The site on this target poses a mixed chemical problem. A patch of exposed aromatic rings asks for apolar cover, but an acidic residue sits beside it, polar side chains line one edge, and a loop with a second acidic residue closes the far side. A binder has to cover the rings without leaving the charges and polar groups unanswered. The target is the DUF6876 domain-containing protein from Chryseobacterium sp., and the binder is an 84-residue helical minibinder. Every structure here is a computer model, and every outcome is a prediction computed from such modelled interfaces, not a measurement.

Target sequence: MKNPGISANEFYNHLSGTEQYYTYFFGFVFTDGVKIIAEEEQCFWLIDCIVSYQLSEKFRQEEFQVWKLERVKETQFRLTATDGNNKVLATQDIPFSDFFFNEFTIWKEGNVLLLPIEH

Starting binder sequence: MKEEEERARILLYVALLLFMKQSLKAKNEEEALKAQKDAEDIFDESFDNGKMSPEDKKLAEKLYRRIQRRFDKAKKHFEEEEKQ

Modelled complex:
Amino acid sequence: MKNPGISANEFYNHLSGTEQYYTYFFGFVFTDGVKIIAEEEQCFWLIDCIVSYQLSEKFRQEEFQVWKLERVKETQFRLTATDGNNKVLATQDIPFSDFFFNEFTIWKEGNVLLLPIEH
Amino acid sequence: MKEEEERARILLYVALLLFMKQSLKAKNEEEALKAQKDAEDIFDESFDNGKMSPEDKKLAEKLYRRIQRRFDKAKKHFEEEEKQ
Repeated sequence: MKNPGISANEFYNHLSGTEQYYTYFFGFVFTDGVKIIAEEEQCFWLIDCIVSYQLSEKFRQEEFQVWKLERVKETQFRLTATDGNNKVLATQDIPFSDFFFNEFTIWKEGNVLLLPIEH
Repeated sequence: MKEEEERARILLYVALLLFMKQSLKAKNEEEALKAQKDAEDIFDESFDNGKMSPEDKKLAEKLYRRIQRRFDKAKKHFEEEEKQ
């Protein structure tokens, strides 16, 4: 049963591997799992936002990044990027989103955007 | 000639990605309206110059439509919030 109280990652936990990679801007690619969730949950804007940060050398230098979208309350969200070792790279408040789940995590590993379970 | 087309495409993509990020930062209807207008102006100036392949135009248009949908939802939300 679809419930915002679980993360998008938990709801889509059957997307554990990828058959192909999809080309995006600036040499980035994303997996089947990322594509499916972005389409199903109408959250491609999140992929766009993650890629927009990669325009900065600060982010391009970080081979591994953990991007976590979290509901603060109601329609207010916060997006946080870390290097996987507790170093915060960015925090962005999102005053409004209609994203359904309370949480969604995407990893950036090199030029690949993937779900943690697809690693 | 190819370099000019590549540069124009890159600049448009960079601008559109930055507008998407800006759409997520908007805190009220006024900020959303201003950012949306800026995105529309840039897209209108860059999209019609004939320097992009049909495939590049389609990709840019998809990103632009996502930006517009994002702004439309945000504006509607903030408008309803102010009435409460």

On the target, the aromatic patch includes F25, F26, F44 and W45, with D48 beside it. S52, Y53 and Q92 supply the polar edge, and F96 and D98 belong to the loop. The binder meets this surface with helices 1 and 3. In helix 1, Y13, V14, L17 and L24 supply mostly apolar contacts, with K21 and K25 towards the polar edge. In helix 3, L59 and L63 lie near F25, R66 pairs with D48, R70 reaches the backbone of F96, and K73 pairs with D98. Helix 2 is largely away from the target.

### Trial 1: V14A and E82A

The first mutant shortens V14, in helix 1, to alanine and replaces E82, near the end of helix 3, with alanine. The pair is predicted to be tolerated, with no real difference from the starting design, which remains the best design so far. Binder V14 lies against target F26 and L55; A14 keeps only L55. Position 82 has no lasting target contact before or after. The smaller side chain probably gives up little because V14 sits at the margin of the apolar patch.

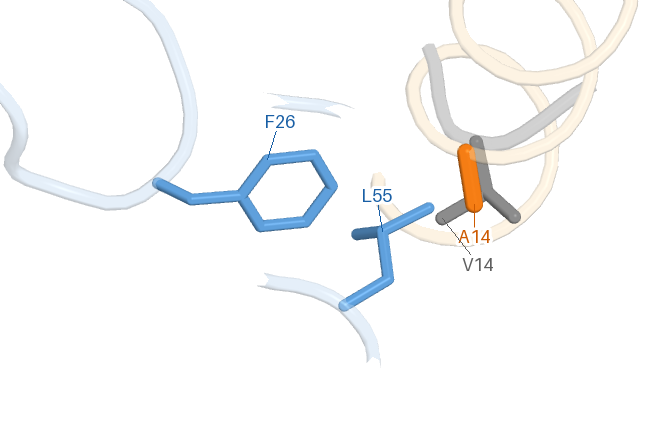
Close-up of V14A, with the old side chain in gray, the new one in orange, and target residues F26 and L55 in blue. Dashes in these pictures mark polar contacts in a single prediction; some don't hold up in repeat predictions, and the text doesn't count them.

### Trial 2: Y13I and K73N

This mutant, again built on the starting design, changes Y13 in helix 1 to isoleucine and K73 in helix 3 to asparagine. It is predicted to be neutral, so the starting design is kept. I13 still covers target F25 and F26, which suggests that an apolar side chain can stand in for the ring. K73 begins with a salt bridge to target D98 and contact with F96; N73, shorter and uncharged, only grazes both. The contacts alone do not explain why this loss costs so little.

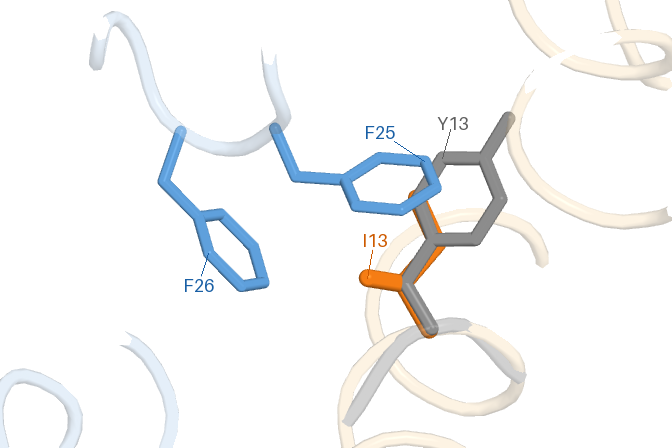
Close-up of Y13I, with target residues F25 and F26.

### Trial 3: K25N and L33A

Here K25, towards the end of helix 1, becomes asparagine, and L33, in helix 2, becomes alanine. The mutant is predicted to be advantageous, by a plain margin, and it becomes the best design so far. The long K25 side chain rests against target Q92, whereas N25 hydrogen-bonds to it. A polar amide is a natural partner for another amide, which may help. Position 33 has no lasting target contact in either design, but the two changes come together, so the gain cannot be assigned to N25 alone.

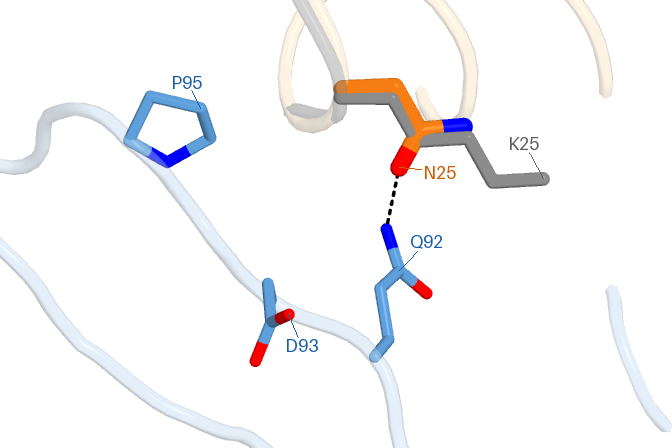
Close-up of K25N, with target residues Q92, D93 and P95.

### Trial 4: K21Q and L59M

Starting now from the design with N25 and A33, this mutant changes K21 in helix 1 to glutamine and L59 in helix 3 to methionine. It too is predicted to be advantageous, again plainly, and is carried forward. K21 lies against target Y53; Q21 instead hydrogen-bonds to S52 and Q92. M59 keeps the contact that L59 makes with F25 and adds Y24. An uncharged polar side chain at 21 and a flexible apolar one at 59 both plausibly suit their surroundings, but nothing here separates their contributions.

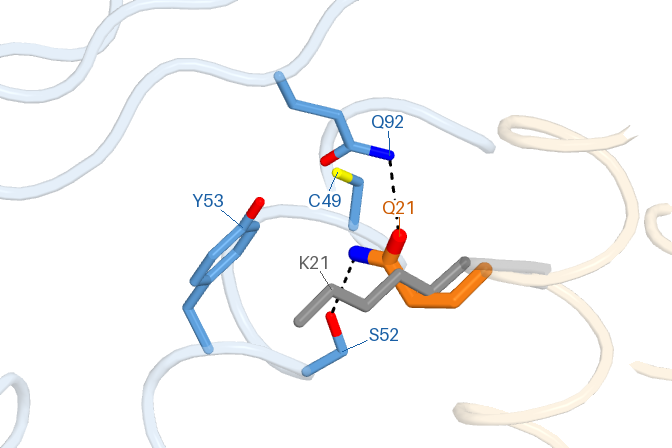
Close-up of K21Q, with target residues C49, S52, Y53 and Q92.

### Trial 5: I10D and K62E

This mutant puts acidic residues at two binder positions: I10D, early in helix 1, and K62E, in helix 3. The result is predicted to be tolerated, about level with the best design so far, which stays in place. I10 only brushes target F26, while D10 rests against it more firmly. Position 62 makes no lasting contact either way. Both sites probably lie far enough from the core of the interface for a reversal of character to matter little.

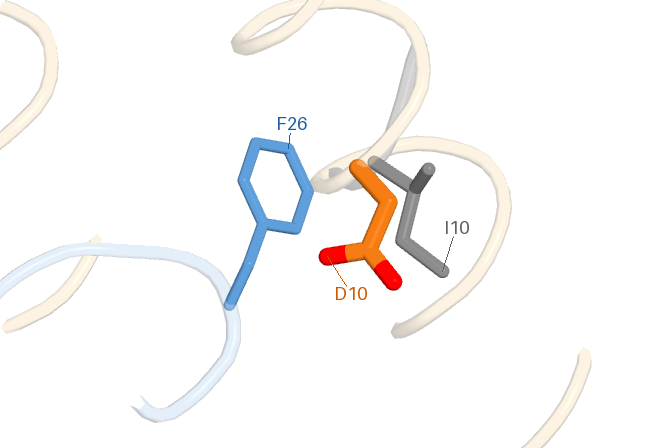
Close-up of I10D, with target residue F26.

### Trial 6: Y13A and K27Q

Two changes are made to the best design so far: Y13A in helix 1, and K27Q in the loop that follows it. The mutant is predicted to be strongly damaging and is set aside. Before the changes, binder Y13 covers target F25 and F26, and K27 just reaches P95. Afterwards the model no longer places the binder with confidence, so no new contacts can be read. Alanine removes a large aromatic surface, but the contacts do not show which change, if either alone, is responsible.

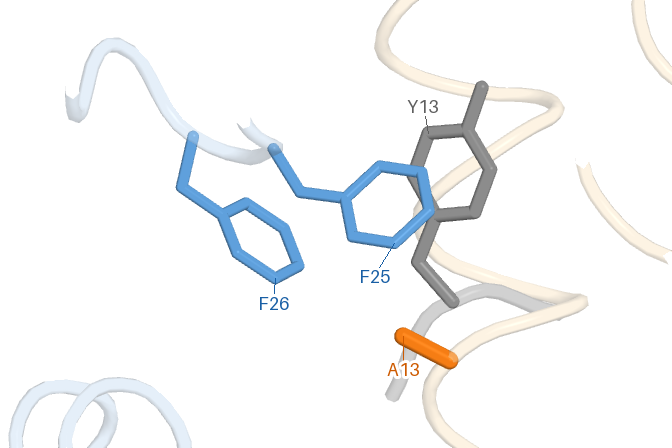
Close-up of Y13A, with the mutant laid onto the earlier design's pose beside target residues F25 and F26.

### Trial 7: Q21Y and A26M

This mutant returns to position 21 in helix 1, replacing glutamine with tyrosine, and enlarges A26, in the following loop, to methionine. It is predicted to be damaging, though not drastically, and the best design so far keeps Q21 and A26. Q21 hydrogen-bonds to target S52 and Q92; Y21 lies against Y53 and Q92 without those bonds. The lost polar pairing may outweigh the added ring contact. Residue 26 only skims P95 in both designs, yet a share of the loss from M26 cannot be excluded.

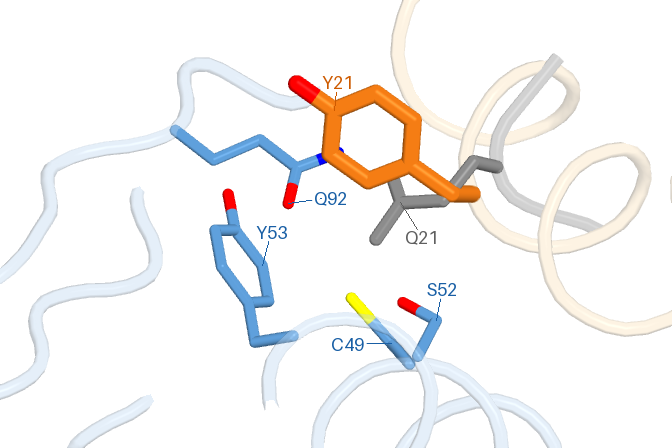
Close-up of Q21Y, with target residues C49, S52, Y53 and Q92.

### Trial 8: R66Y and F78Q

Both changes fall in helix 3: R66 becomes tyrosine and F78 becomes glutamine. Together they are predicted to be severely damaging, and neither is kept. In the best design so far, R66 lies against target F44 and forms a salt bridge with D48, while F78 covers F96. The mutant has no reliably modelled placement. Tyrosine cannot supply the positive charge that answers D48, and glutamine is a poorer apolar cover than phenylalanine; either loss could contribute, and the trial does not separate them.

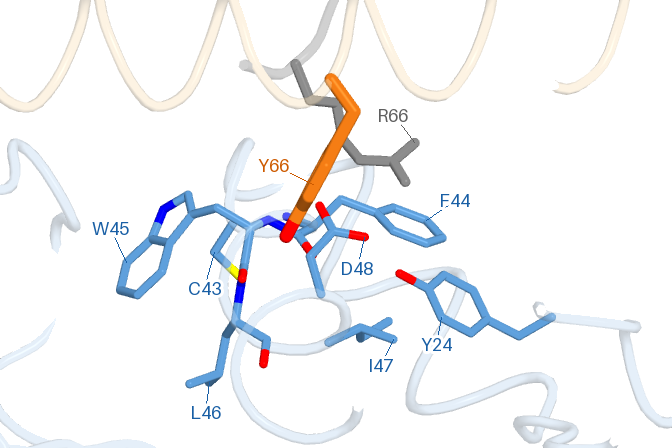
Close-up of R66Y, with the mutant laid onto the earlier design's pose beside target residues that include F44, W45 and D48.

### Trial 9: L24V and L63E

L24, in helix 1, is trimmed to valine, and L63, in helix 3, becomes glutamate. This pair is predicted to be tolerated, leaving the best design so far unchanged. V24 holds the contacts with target W45 and C49 and adds I94, as might be expected of a similar apolar side chain. E63 still touches F25 but brings a negative charge near target D48, and R66 loses its salt bridge there. Why that loss does not lower the ranking is not clear from the contacts, although L17 and V14 gain some elsewhere.

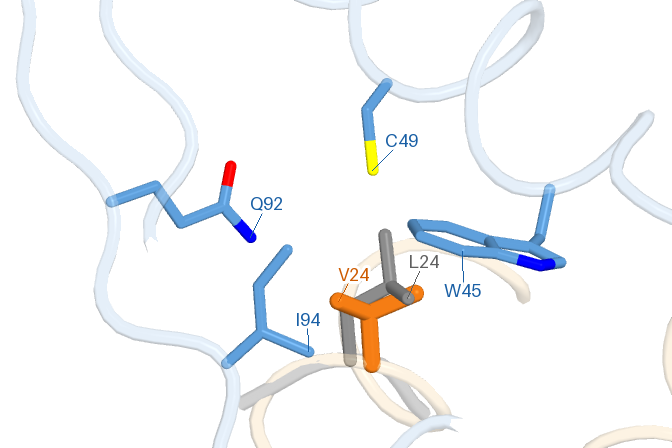
Close-up of L24V, with target residues W45, C49, Q92 and I94.

### Trial 10: L17A and R70G

This mutant cuts back two binder side chains: L17 in helix 1 to alanine, and R70 in helix 3 to glycine. It is predicted to be strongly damaging, and both original residues stay. L17 lies against target F26, D48 and S52; R70 covers W45, and its side chain hydrogen-bonds to the backbone of F96. With both shortened, the modelled binding pose is lost. The mutant gives up apolar cover and a charged, bonding side chain at once, so the blame cannot be divided.

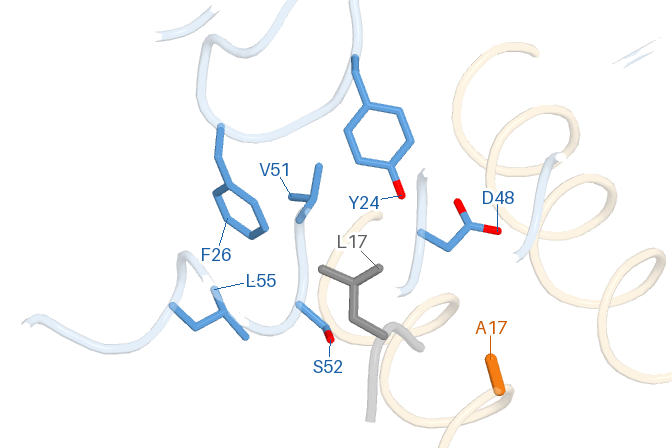
Close-up of L17A, with the mutant laid onto the earlier design's pose beside target residues that include F26, D48 and S52.

### Trial 11: L24E and M59F

Position 24 in helix 1 now receives glutamate, and M59 in helix 3 becomes phenylalanine. The combination is predicted to be severely damaging, so L24 and M59 remain. L24 lies on target W45 and C49, and M59 on Y24 and F25; in the mutant, neither replacement has a dependable placement. A negative charge is a poor match for the apolar surroundings of position 24, which probably contributes, but F59 may also play a part.

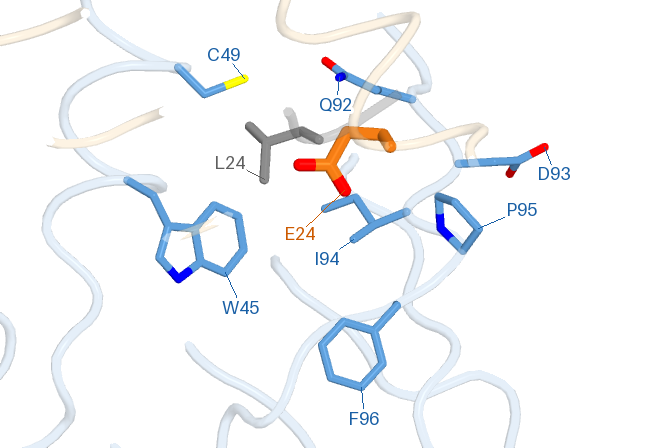
Close-up of L24E, with target residues that include W45, C49, Q92 and I94.

### Trial 12: L24Y and A60R

L24 is changed again, this time to tyrosine, together with A60R in helix 3. This mutant is predicted to be strongly damaging, and the best design so far is retained. Unlike the glutamate mutant, it keeps a modelled interface: Y24 of the binder touches target W45 and I94 but leaves C49. Elsewhere, L63 gives up D48 and R70 moves from W45 to F96. The bulk of tyrosine may fit poorly where leucine and valine are accepted, though A60R, which ends a slight contact with F25, is not ruled out.

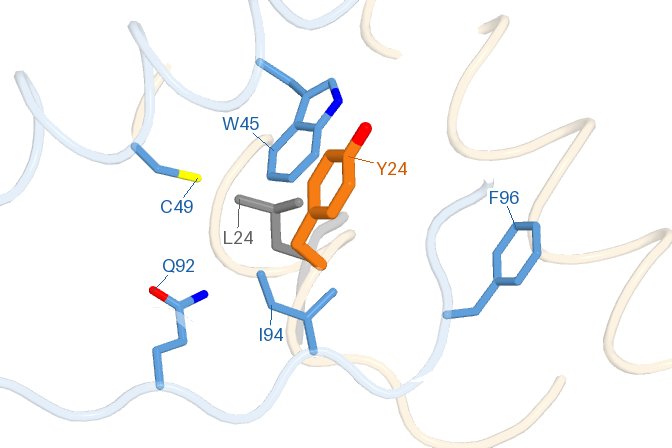
Close-up of L24Y, with target residues W45, C49, Q92, I94 and F96.

### Trial 13: Y13F and V14L

Two neighbours in helix 1 change conservatively: Y13 loses its hydroxyl as phenylalanine, and V14 grows into leucine. The mutant is predicted to be neutral, and nothing is carried forward. F13 covers target F25 and F26 just as Y13 does, and L14 stays against L55 just as V14 does. The unchanged contacts fit the unchanged ranking, and suggest that the hydroxyl of Y13 is not essential.

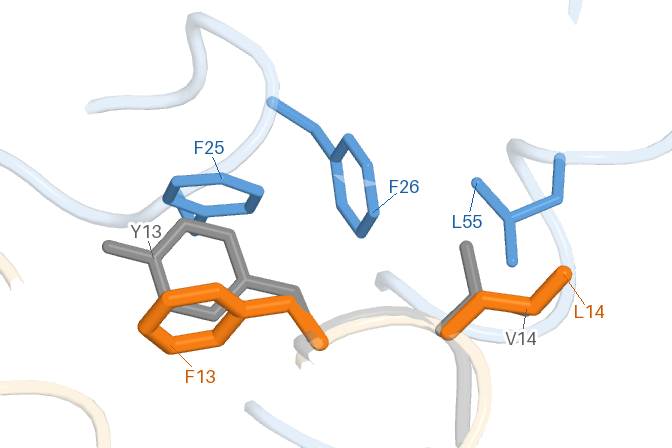
Close-up of Y13F and V14L, with target residues F25, F26 and L55.

### Trial 14: K73P and A74S

In helix 3, K73 becomes proline and the adjacent A74 becomes serine. The changes are predicted to be severely damaging, and the best design so far stands. K73 hydrogen-bonds to target Q42, forms a salt bridge with D98 and lies against F96, while A74 lightly touches F96. The mutant has no trustworthy pose. Proline disrupts helices as well as removing the charge, and that is a likely cause, since K73N is tolerated in the starting design.

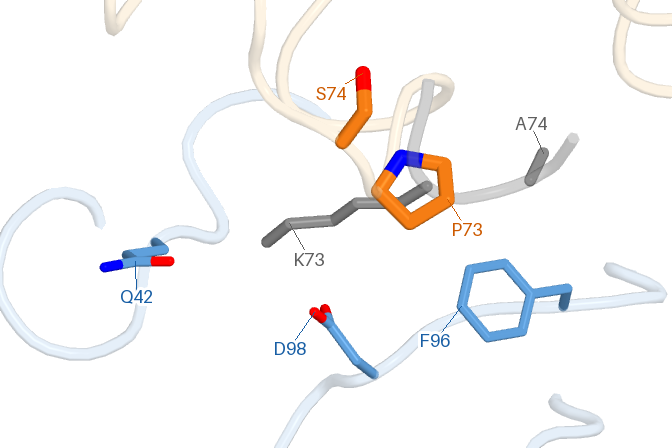
Close-up of K73P and A74S, with the mutant laid onto the earlier design's pose beside target residues Q42, F96 and D98.

### Trial 15: Y13A and V14A

Both neighbours in helix 1 are now reduced to alanine. This mutant is predicted to be tolerated, on a par with the best design so far, which does not change. A13 still reaches target F25 and F26, while A14 makes only slight contact with F26 and L55. Nearby binder residues gain contacts: R9 with F25, I10 with F26 and L17 with V51. These may compensate for the lost bulk. The result also means that Y13A alone need not account for the earlier failure alongside K27Q.

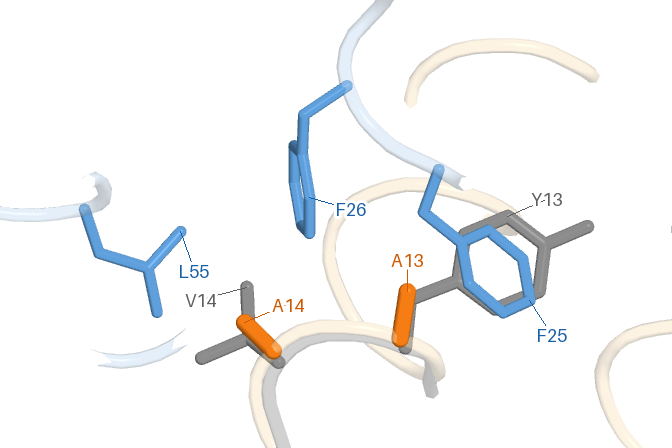
Close-up of Y13A and V14A, with target residues F25, F26 and L55.

### Trial 16: I10L and Y13F

This mutant pairs I10L with Y13F, both in helix 1. It is predicted to be neutral, so the best design so far is again retained. L10 settles against target F26, which I10 only brushes, and F13 keeps the contacts of Y13 with F25 and F26. The extra apolar contact at the edge brings no predicted benefit, and the contacts do not say why.

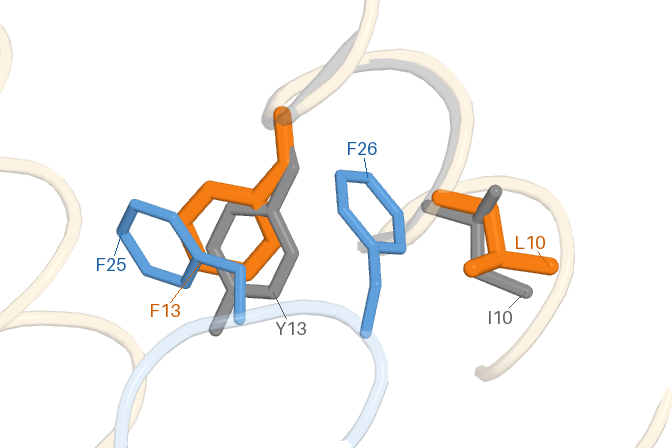
Close-up of Y13F and I10L, with target residues F25 and F26.

### Trial 17: N28T and E40K

The changes here are N28T, in the loop after helix 1, and E40K, in helix 2. They are predicted to be tolerated, with no meaningful shift, and are not adopted. Neither position has a lasting target contact before or after, which fits the outcome. The only noted difference is that binder K27 now rests against target P95.

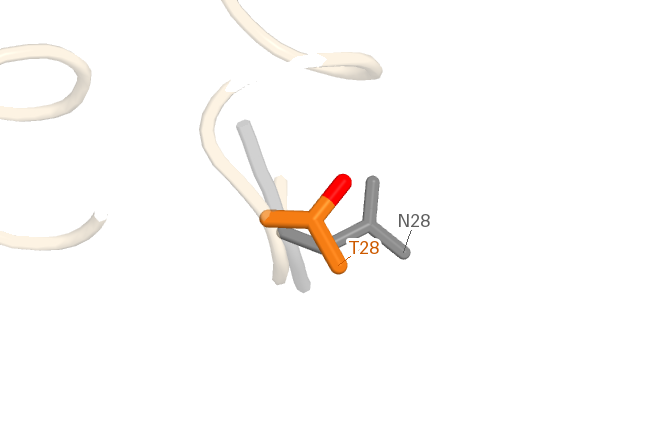
Close-up of N28T, where no target residue is close enough to be drawn.

### The final design and what the target wants

The best design overall is the one from trial 4, carrying K21Q, K25N, L33A and L59M. It is predicted to bind better than the starting design, and its modelled interface is confident.

Final binder sequence: MKEEEERARILLYVALLLFMQQSLNAKNEEEAAKAQKDAEDIFDESFDNGKMSPEDKKMAEKLYRRIQRRFDKAKKHFEEEEKQ

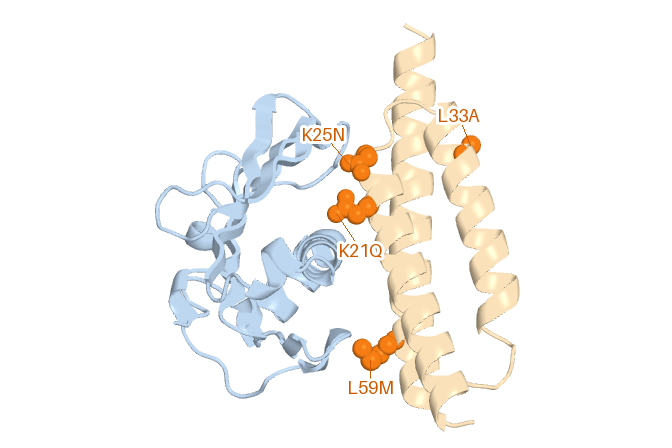
The whole final complex, with the target in pale blue, the binder in pale orange, and the side chains that differ from the start as orange spheres.

The predictions favor a binder that covers the aromatic patch with apolar side chains from two helices and answers the polar rim with matching groups. At position 24, facing W45 and C49, they favor a medium-sized apolar residue: leucine and valine hold up, while the mutants with glutamate or tyrosine fall far behind, each with a second change in play. L17 appears worth keeping against F26, D48 and S52, though it is tested only together with R70.

Towards S52 and Q92, the favored side chains are uncharged and polar. Q21 and N25 both hydrogen-bond there, and both arrive in mutants that improve, although each has a partner change. Tyrosine at 21 looks less suitable. Methionine at 59 is compatible with Y24 and F25; phenylalanine there remains in doubt.

In helix 3, the predictions favor keeping R66 opposite D48, R70 at W45 and the F96 backbone, and F78 over F96, with the caution that none is tested alone. At 73, lysine suits D98 and asparagine is tolerated in the starting design, but proline is best avoided within the helix.

The edge of helix 1 is more forgiving. Position 13 accepts phenylalanine and isoleucine, and alanine in one of two mutants; position 14 accepts alanine and leucine; position 10 accepts aspartate and leucine. Changes there, or at sites without target contact such as 28, 40, 62 and 82, are predicted to matter little. The main things to avoid are charge or excess bulk at position 24, and stripping several anchoring side chains at once.